Substitutions in a nanobody directed at a Clostridium DUF2004 protein

The target is a DUF2004 domain-containing protein from Clostridium.

Target sequence: MNKSGIIKFLNENELSDIQEIEYKEGLVLRFFYDFDDVELDGAKAYSNEESDYEEESAEWYSEFFLPYLNDTAIDNVTDIVDELNEEFGVETQFISYDIDSSNYSYNEFVAVFFEGDKKIDIDDVMDELGL

Starting nanobody, numbered sequentially along the chain: DVQLVESGGGLVNPGGSLRLSCAASGRTLSDYVVGWFRQAPGKEREFVVAIERRIILIDAVSLEGRFTISRDNAKNTVYLQINSLRPEDTAVYYCASGPSQPFERSSDEESFDYWGQGTLVTVSS

Here is the predicted structure of the unmutated complex.
């Protein structure tokens, strides 16, 4: 598995602050998707259009704004990872963390990359690492 | 008293390899973040790589995969393996240790409260 190539690929696709987490098998990486102003403005516009809640109310954040941002990040990371998997001949599973309404400029991810017939479950990885 | 002692520096040919050691007393390194920094002549000190429990913090210097951090908990020692050495790797390499903050996005010099004296690596040109 080309670890340095994978890390460089993620960095070149604007995923930031990449960290390796030691694990018994596969390559486990933690990284961040940073939202730009267009994405943040889009999430606000969507939330105000689709919601009857007052802007920045608890329900506005939890039911519309934060899920929109999380979906945006997941969609983009999925596209990056699909391209990576084809280029490097690996399979990937990842999770995203919930976005905090007090700090929503980014979304945090943990992913496991693995080769061949070795199936690795990201949920097992997270449980074993206590994450 | 916390003390960090680097060793393993020296003169090496381009393309060679070197393993630096950071031995600690007064602090159990497996409970802390331990990082390697380097300072080339006339340049600012830069972060290379760090380890905190099972998390390895990577920076632009270490992206090419030439730098590998590891540890031996029985010896309370952290290592930096440097492969494919280049003249631009010539620098004083510092070991540093700091409090565990396992979910911060990055580490900088402010995260580290104890520093070694440094070990010089010279790659002949």
């Amino acid at each position: 598995m080309n670890k340095s190539g994978i890390i460089k690929f993620l960095n070149e696709n604007e995923l930031s602050d990449i960290q390796e987490i030691e694990y018994k098998e596969g390559l486990v990486l933690r990284f961040f998707y940073d939202f730009d102003d267009v994405e943040l403005d889009g999430a606000k516009a969507y939330s105000n259009e689709e919601s009857d809640y007052e802007e920045e109310s608890a329900e506005w954040y939890s039911e519309f704004f934060l899920p929109y941002l999380n979906d945006t990040a997941i969609d983009n990371v999925t596209d990056i990872v699909d391209e990576l998997n084809e280029e490097f001949g690996v399979e990937t599973q990842f999770i995203s963390y919930d976005i905090d309404s007090s700090n929503y400029s980014y979304n945090e991810f943990v992913a496991v990359f693995f080769e061949g017939d070795k199936k690795i479950d990201i949920d097992d990885v997270m449980d074993e690492l206590g994450l | 008293d916390v003390q960090l002692v680097e060793s393993g520096g020296g003169l090496v040919n381009p393309g060679g390899s070197l393993r630096l050691s950071c031995a600690a007393s007064g602090r159990t390194l497996s409970d802390y973040v331990v990082g390697w920094f380097r300072q080339a002549p006339g340049k600012e000190r830069e972060f290379v790589v760090a380890i905190e429990r099972r998390i390895i913090l990577i920076d632009a210097v270490s992206l090419e995969g030439r730098f590998t951090i590891s540890r031996d908990n029985a010896k309370n020692t952290v290592y930096l393996q440097i492969n494919s050495l280049r003249p631009e790797d010539t620098a004083v390499y510092y070991c540093a240790s700091g409090p565990s903050q396992p979910f911060e996005r990055s580490s900088d010099e402010e995260s580290f409260d104890y520093w070694g004296q440094g070990t010089l690596v010279t790659v002949s040109s």

Every structure and every effect on binding described here is a computed prediction, not a measurement.

In round 1, Ile58Phe+Glu104Asn is predicted to impair binding relative to the starting design, the first incumbent. In that design, Ile58 of the binder's CDR2 loop rests against Ile7 in a target helix, while the backbone of Glu104 in CDR3 hydrogen-bonds to the target's Gln19 and Arg30. The variant has no reliable predicted pose, so its contacts are unknown. A phenyl ring may be too bulky beside Ile7, but either substitution could be responsible.

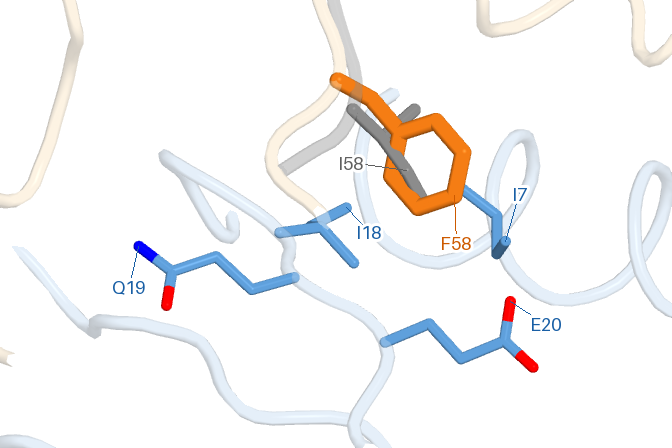
Ile58Phe beside target Ile7, Ile18, Gln19 and Glu20, with the old side chain gray, the new one orange and target residues blue. Only one of the repeated predictions is pictured each time, with dashes for its possible hydrogen bonds; some don't hold up in repeat predictions, and the text doesn't count them.

In round 2, the computed affinity of Arg105Trp+Ser106His declines relative to the incumbent. The binder's Arg105, in CDR3, forms salt bridges with target Asp17 and Asp34, hydrogen-bonds to Ser16, lies against Phe32 and bonds through its backbone to Gln19. Its neighbor Ser106 only grazes Asp17. The variant cannot be placed with confidence, plausibly because tryptophan offers the aspartates no positive charge.

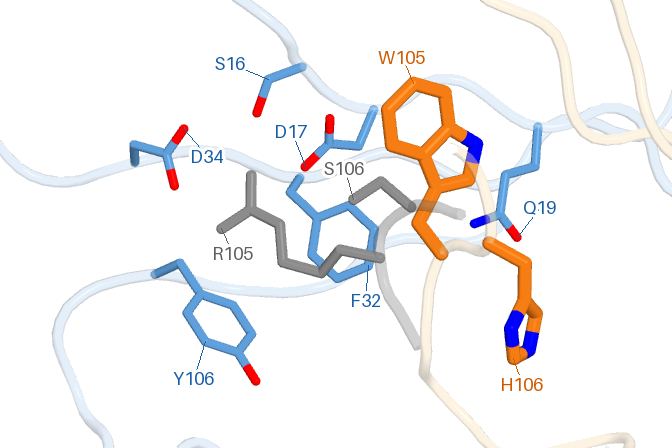
Arg105Trp+Ser106His laid onto the incumbent's pose, near target Ser16, Asp17, Phe32 and Asp34.

Round 3 tests Leu57Val+Arg105Lys, and the predicted verdict is a weaker binder. Valine shortens the CDR2 side chain that leans on target Gln19. Lysine keeps the charge at 105 but lacks arginine's flat guanidinium group, which can bond to several partners at once. Either loss could explain why no dependable pose emerges.

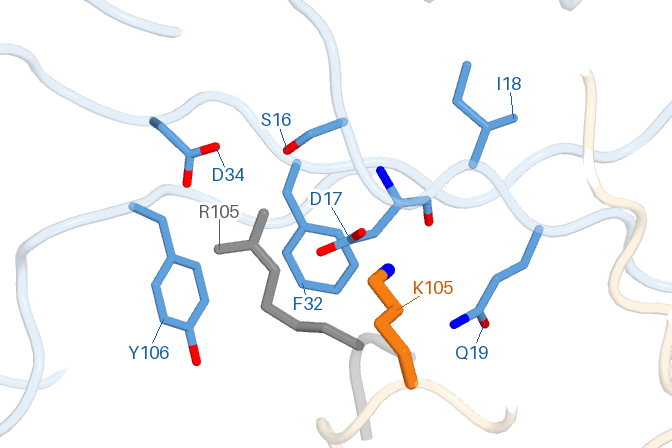
Arg105Lys laid onto the incumbent's pose, near target Ser16, Asp17, Phe32 and Asp34.

Following Leu57Tyr+Ile58Leu in round 4, the complex shows greatly improved predicted binding. Tyr57 lies against target Gln19, as leucine did. Leu58 trades isoleucine's firmer contact with Ile7 for light touches on the target's Ile7, Ile18 and Glu20. An aromatic ring may cover the glutamine better, although the contacts do not account for so large a gain or divide the credit. This variant becomes the incumbent.

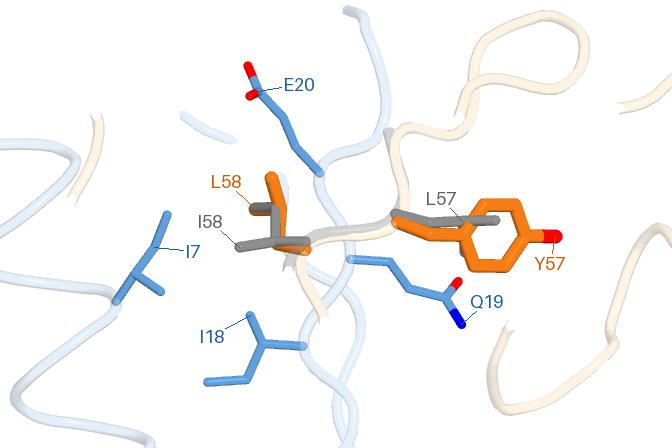
Leu57Tyr+Ile58Leu with target Ile7, Ile18, Gln19 and Glu20.

In round 5, Tyr57Lys+Glu104Asp is expected to impair binding severely, and it yields no trustworthy pose. Lysine replaces the ring on target Gln19 with a flexible, charged chain. Aspartate draws the negative charge at 104 closer to the backbone that bonds to target Gln19 and Arg30. Either might unsettle this shared part of the site.

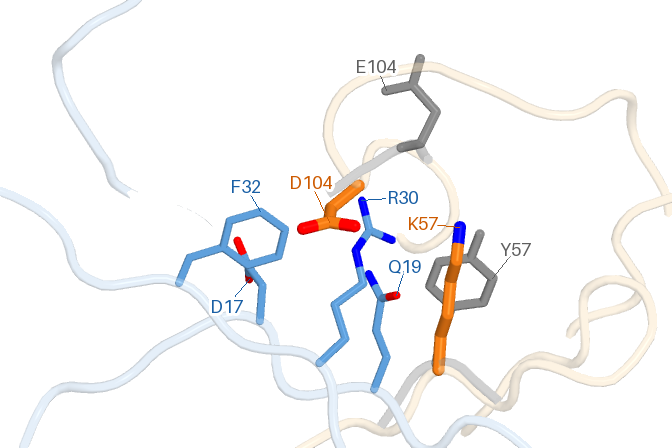
Tyr57Lys+Glu104Asp laid onto the incumbent's pose, near target Asp17, Gln19, Arg30 and Phe32.

In round 6, the modelled affinity of Ile55Tyr+Arg105Leu falls far below the incumbent's. The binder's Ile55, in CDR2, sits against target Gln19, and Arg105 now also touches the target's Tyr106. The variant's placement is uncertain. Leucine can form neither the salt bridges nor the side-chain hydrogen bond of arginine, a likely cost, and the larger residue at 55 may add to it.

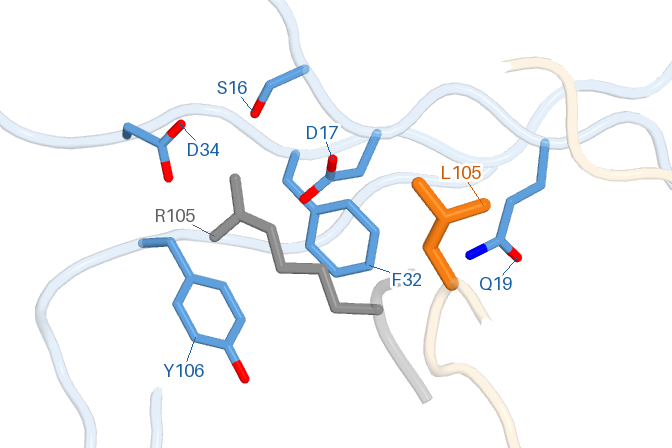
Arg105Leu laid onto the incumbent's pose, near target Asp17, Phe32, Asp34 and Tyr106.

Round 7 tests Ile56Phe+Leu58Glu, with a much weaker binder as the predicted result. The binder's Ile56 makes a backbone-to-backbone hydrogen bond with Glu20 in a target strand, and its side chain rests on Glu20 and Glu22. Phenylalanine gives up the β-branching that favors an extended backbone, and Glu58 would put a negative charge near target Ile7 and Glu20. Both are plausible costs, but no credible pose is available to check them.

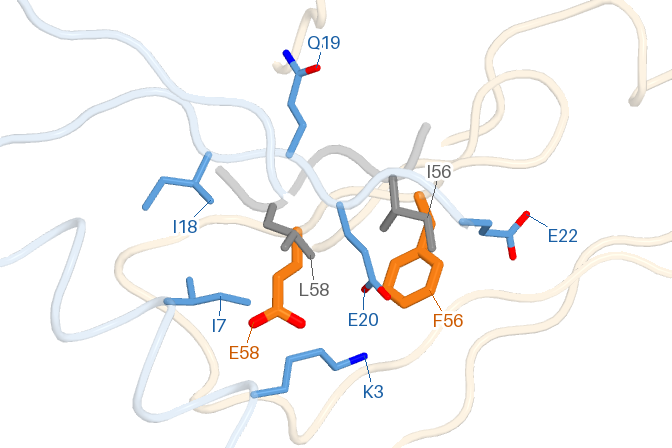
Ile56Phe+Leu58Glu laid onto the incumbent's pose, near target Ile7, Glu20 and Glu22.

Following Leu58Arg+Arg105Lys+Ser106Arg in round 8, predicted binding is far poorer and the pose is unresolved. The substitutions place charges where the binder brushes target Ile7, Ile18 and Glu20 from CDR2, and Asp17 and Gln19 from CDR3, while again altering the salt-bridging residue. The target is acidic, yet added positive charge evidently does not make up for what is disturbed.

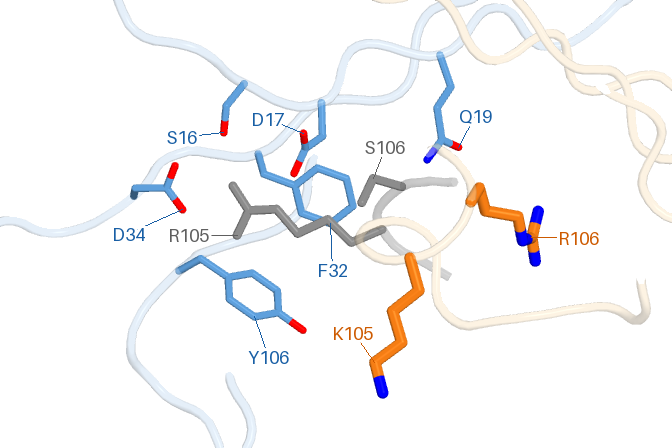
Arg105Lys+Ser106Arg laid onto the incumbent's pose, near target Asp17, Gln19 and Asp34.

In round 9, Ile56Val+Tyr57Asp is predicted to weaken binding greatly, leaving no convincing pose. Valine keeps the β-branch but offers less surface to target Glu20 and Glu22. Aspartate removes the ring from target Gln19 and adds a negative charge to an already acidic neighborhood. That makes it the likelier cause, although it is not tested alone.

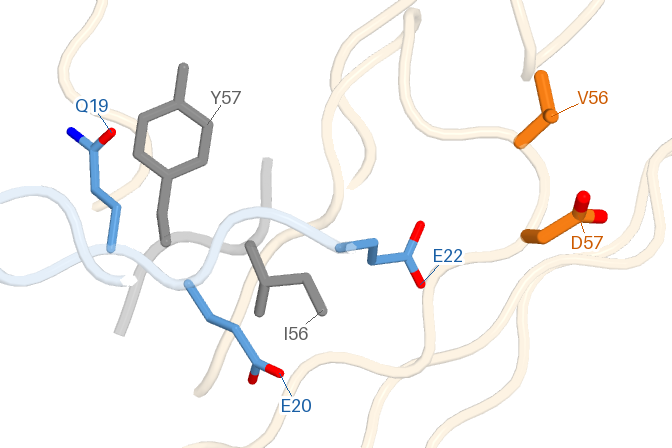
Ile56Val+Tyr57Asp laid onto the incumbent's pose, near target Gln19, Glu20 and Glu22.

In round 10, the computed affinity of Arg54Gly+Tyr57Trp drops far below that of the incumbent. Gly54 in CDR2 keeps the backbone-to-backbone hydrogen bond with target Glu22, but loses arginine's additional bond to the Glu22 backbone and its contact with Leu129 in a target helix. Trp57 still lies against target Gln19. The lost contacts suggest that the side chain at 54 matters, though tryptophan may also fit less well than tyrosine.

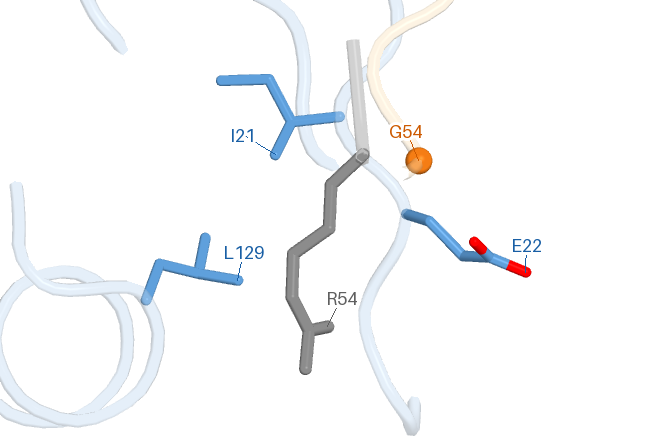
Arg54Gly with target Ile21, Glu22 and Leu129.

Round 11 tests Tyr57Phe+Glu104Gly, and the prediction is a far weaker binder with no settled pose. Phenylalanine keeps a ring for target Gln19 and drops only the hydroxyl. Glycine can in principle make the same backbone bonds as Glu104, but its flexibility may loosen the loop that presents them to target Gln19 and Arg30. The two effects cannot be separated here.

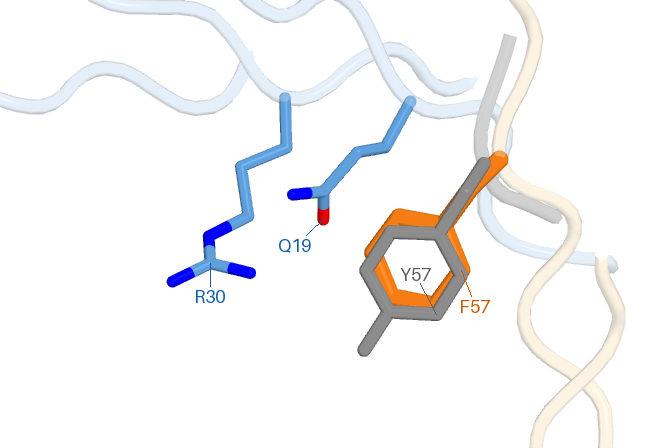
Tyr57Phe laid onto the incumbent's pose, near target Gln19 and Arg30.

Following Ile56Lys+Leu58Val in round 12, the complex shows sharply reduced predicted binding, and its geometry is uncertain. Lysine might seem suited to the target's Glu20 and Glu22, but Ile56 meets them through nonpolar contact and a backbone bond, which a compact, branched residue may support better. Valine also has less reach toward target Ile7.

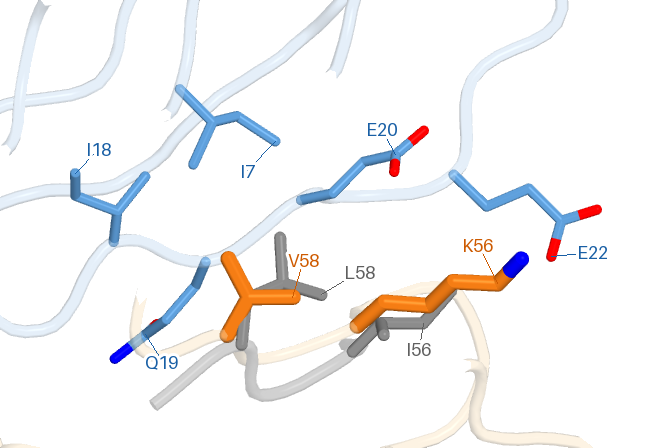
Ile56Lys+Leu58Val with target Ile7, Ile18, Glu20 and Glu22.

In round 13, Glu104Ala+Ser107Val+Ser111Tyr is predicted to improve binding. Ala104 retains the backbone hydrogen bonds to target Gln19 and Arg30, so these do not need the glutamate side chain. CDR3 positions 107 and 111 make no lasting target contact before or after, and Arg105 loses its contact with the target's Tyr106. The contacts therefore do not explain the gain. Removing a negative charge near an acidic target may help, as may a change in the loop's shape. All three substitutions pass into the new incumbent.

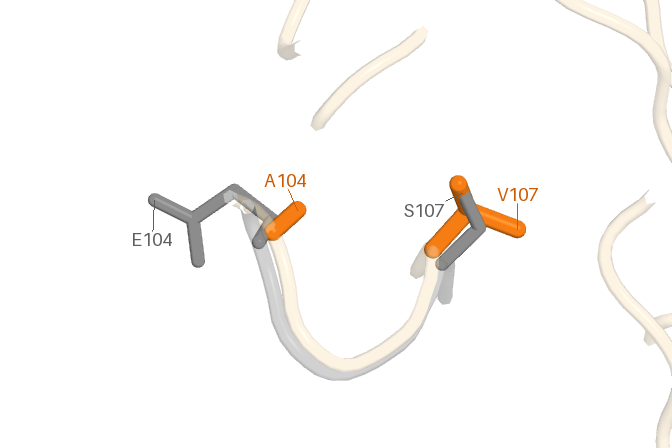
Glu104Ala+Ser107Val, with no target residue close enough to be drawn.

In round 14, the modelled affinity of Arg54Lys+Phe103Tyr+Arg105Lys declines steeply, and no reliable pose is found. In the incumbent, Arg54 lies against target Ile21, Glu22 and Leu129, the backbone of Phe103 in CDR3 bonds to target Arg30, and Arg105 bridges the aspartates. Both lysines preserve charge, so arginine's shape and hydrogen bonding may be what matters, unless the new hydroxyl at 103 is responsible.

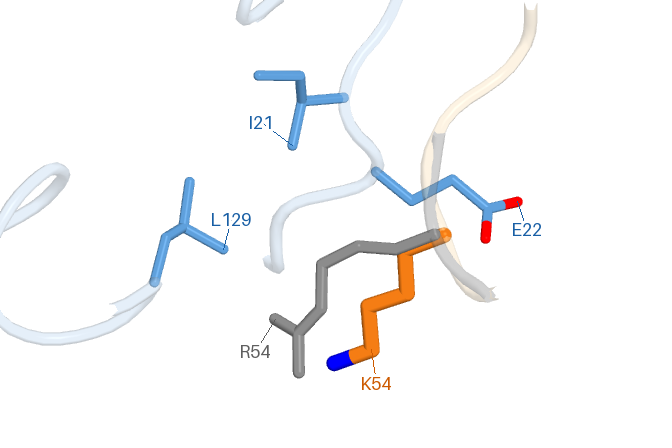
Arg54Lys laid onto the incumbent's pose, near target Ile21, Glu22 and Leu129.

Round 15 tests Ile55Tyr+Ser106Asn, and the predicted verdict is a much poorer binder, in a shifted pose. Whereas Ile55 rests on target Gln19, Tyr55 only skims target Arg30. Asn106 loses serine's light contacts with target Asp17 and Gln19, and Arg54 no longer lies against Glu22. Tyrosine may be too large for the original arrangement, which would also fit round 6.

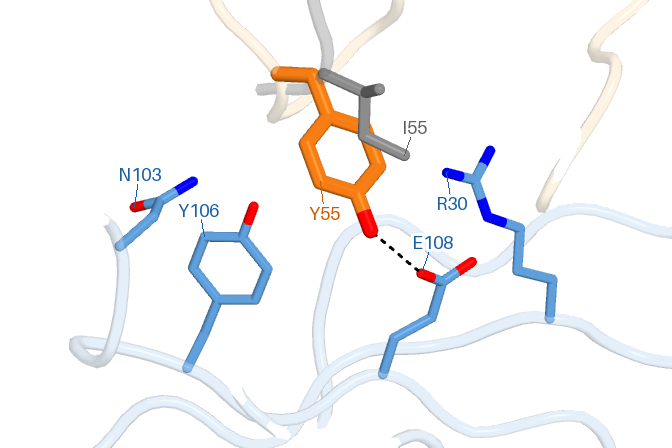
Ile55Tyr with the incumbent laid onto the new pose, near target Arg30, Asn103, Tyr106 and Glu108.

Following Glu52Asp+Arg53Gly in round 16, the complex shows improved predicted binding. CDR2 position 52 has no persistent target contact with either side chain, and position 53 grazes target Glu22 as both arginine and glycine. Arg54 loses its side-chain contact with Glu22, so the contacts offer no explanation. Glycine may let the loop bend more comfortably just before the segment that pairs with the target. This variant becomes the incumbent.

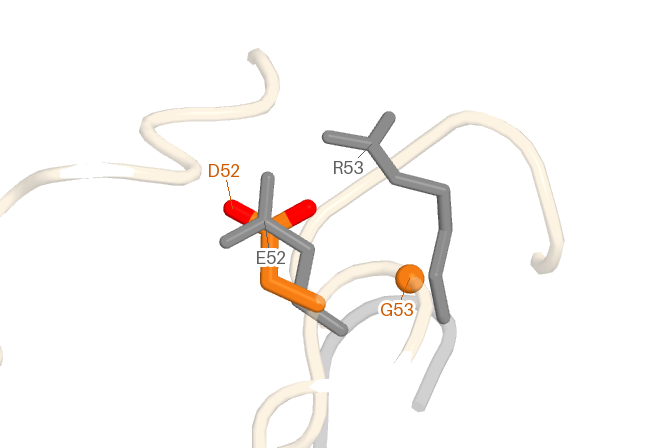
Glu52Asp+Arg53Gly, with no target residue close enough to be drawn.

In round 17, Gly53Arg+Val107Ser is expected to impair binding greatly, and the variant cannot be confidently placed. Both substitutions restore starting residues, one at the fringe of target Glu22 and the other without any stable target contact. At least one of Gly53 and Val107 therefore appears important in this background, perhaps by setting the shape of its loop.

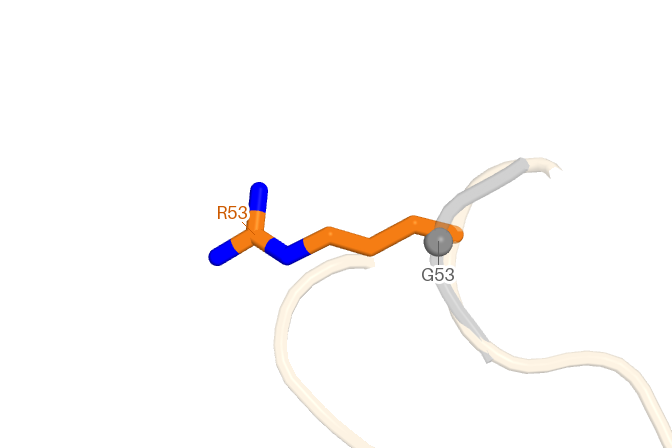
Gly53Arg laid onto the incumbent's pose, with no target residue close enough to be drawn.

The best design overall is the round 16 variant, which carries Glu52Asp+Arg53Gly+Leu57Tyr+Ile58Leu+Glu104Ala+Ser107Val+Ser111Tyr. It is predicted to bind far better than the starting nanobody, and its interface is modelled with confidence.

Final sequence: DVQLVESGGGLVNPGGSLRLSCAASGRTLSDYVVGWFRQAPGKEREFVVAIDGRIIYLDAVSLEGRFTISRDNAKNTVYLQINSLRPEDTAVYYCASGPSQPFARSVDEEYFDYWGQGTLVTVSS

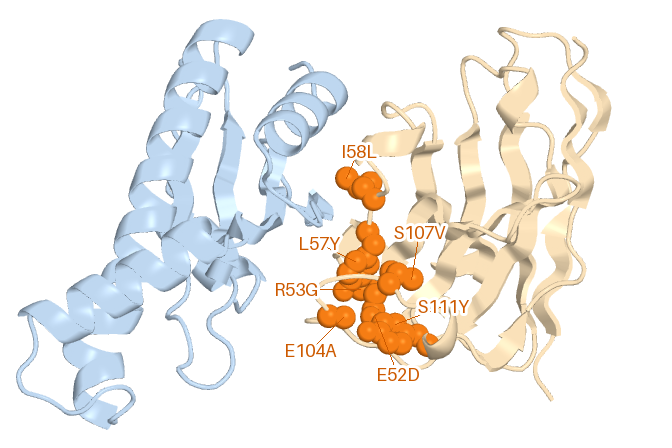
The whole final complex, with the target pale blue, the binder pale orange and side chains that differ from the start as orange spheres.

The predictions favor a binder that meets the target's Gln19 to Glu22 stretch with CDR2, pairing the backbones of binder positions 54 and 56 with target Glu22 and Glu20. The preferred side chains are arginine at 54 against target Leu129, isoleucine at 55 and tyrosine at 57 against Gln19, isoleucine at 56 over Glu20 and Glu22, and leucine at 58 against Ile7. In CDR3, they favor arginine at 105 for target Ser16, Asp17, Phe32 and Asp34. Phe103 and Ala104 supply backbone bonds to target Arg30, and Ala104 also to Gln19. Gly53 and Val107 are worth keeping despite having little or no target contact.

The predictions disfavor variants that replace the arginine at 54 or 105, even with lysine, put charged residues at 56 to 58, place tyrosine at 55, or change serine at 106. Because every round combines substitutions, these preferences are inferences from groups of changes and remain to be tested singly.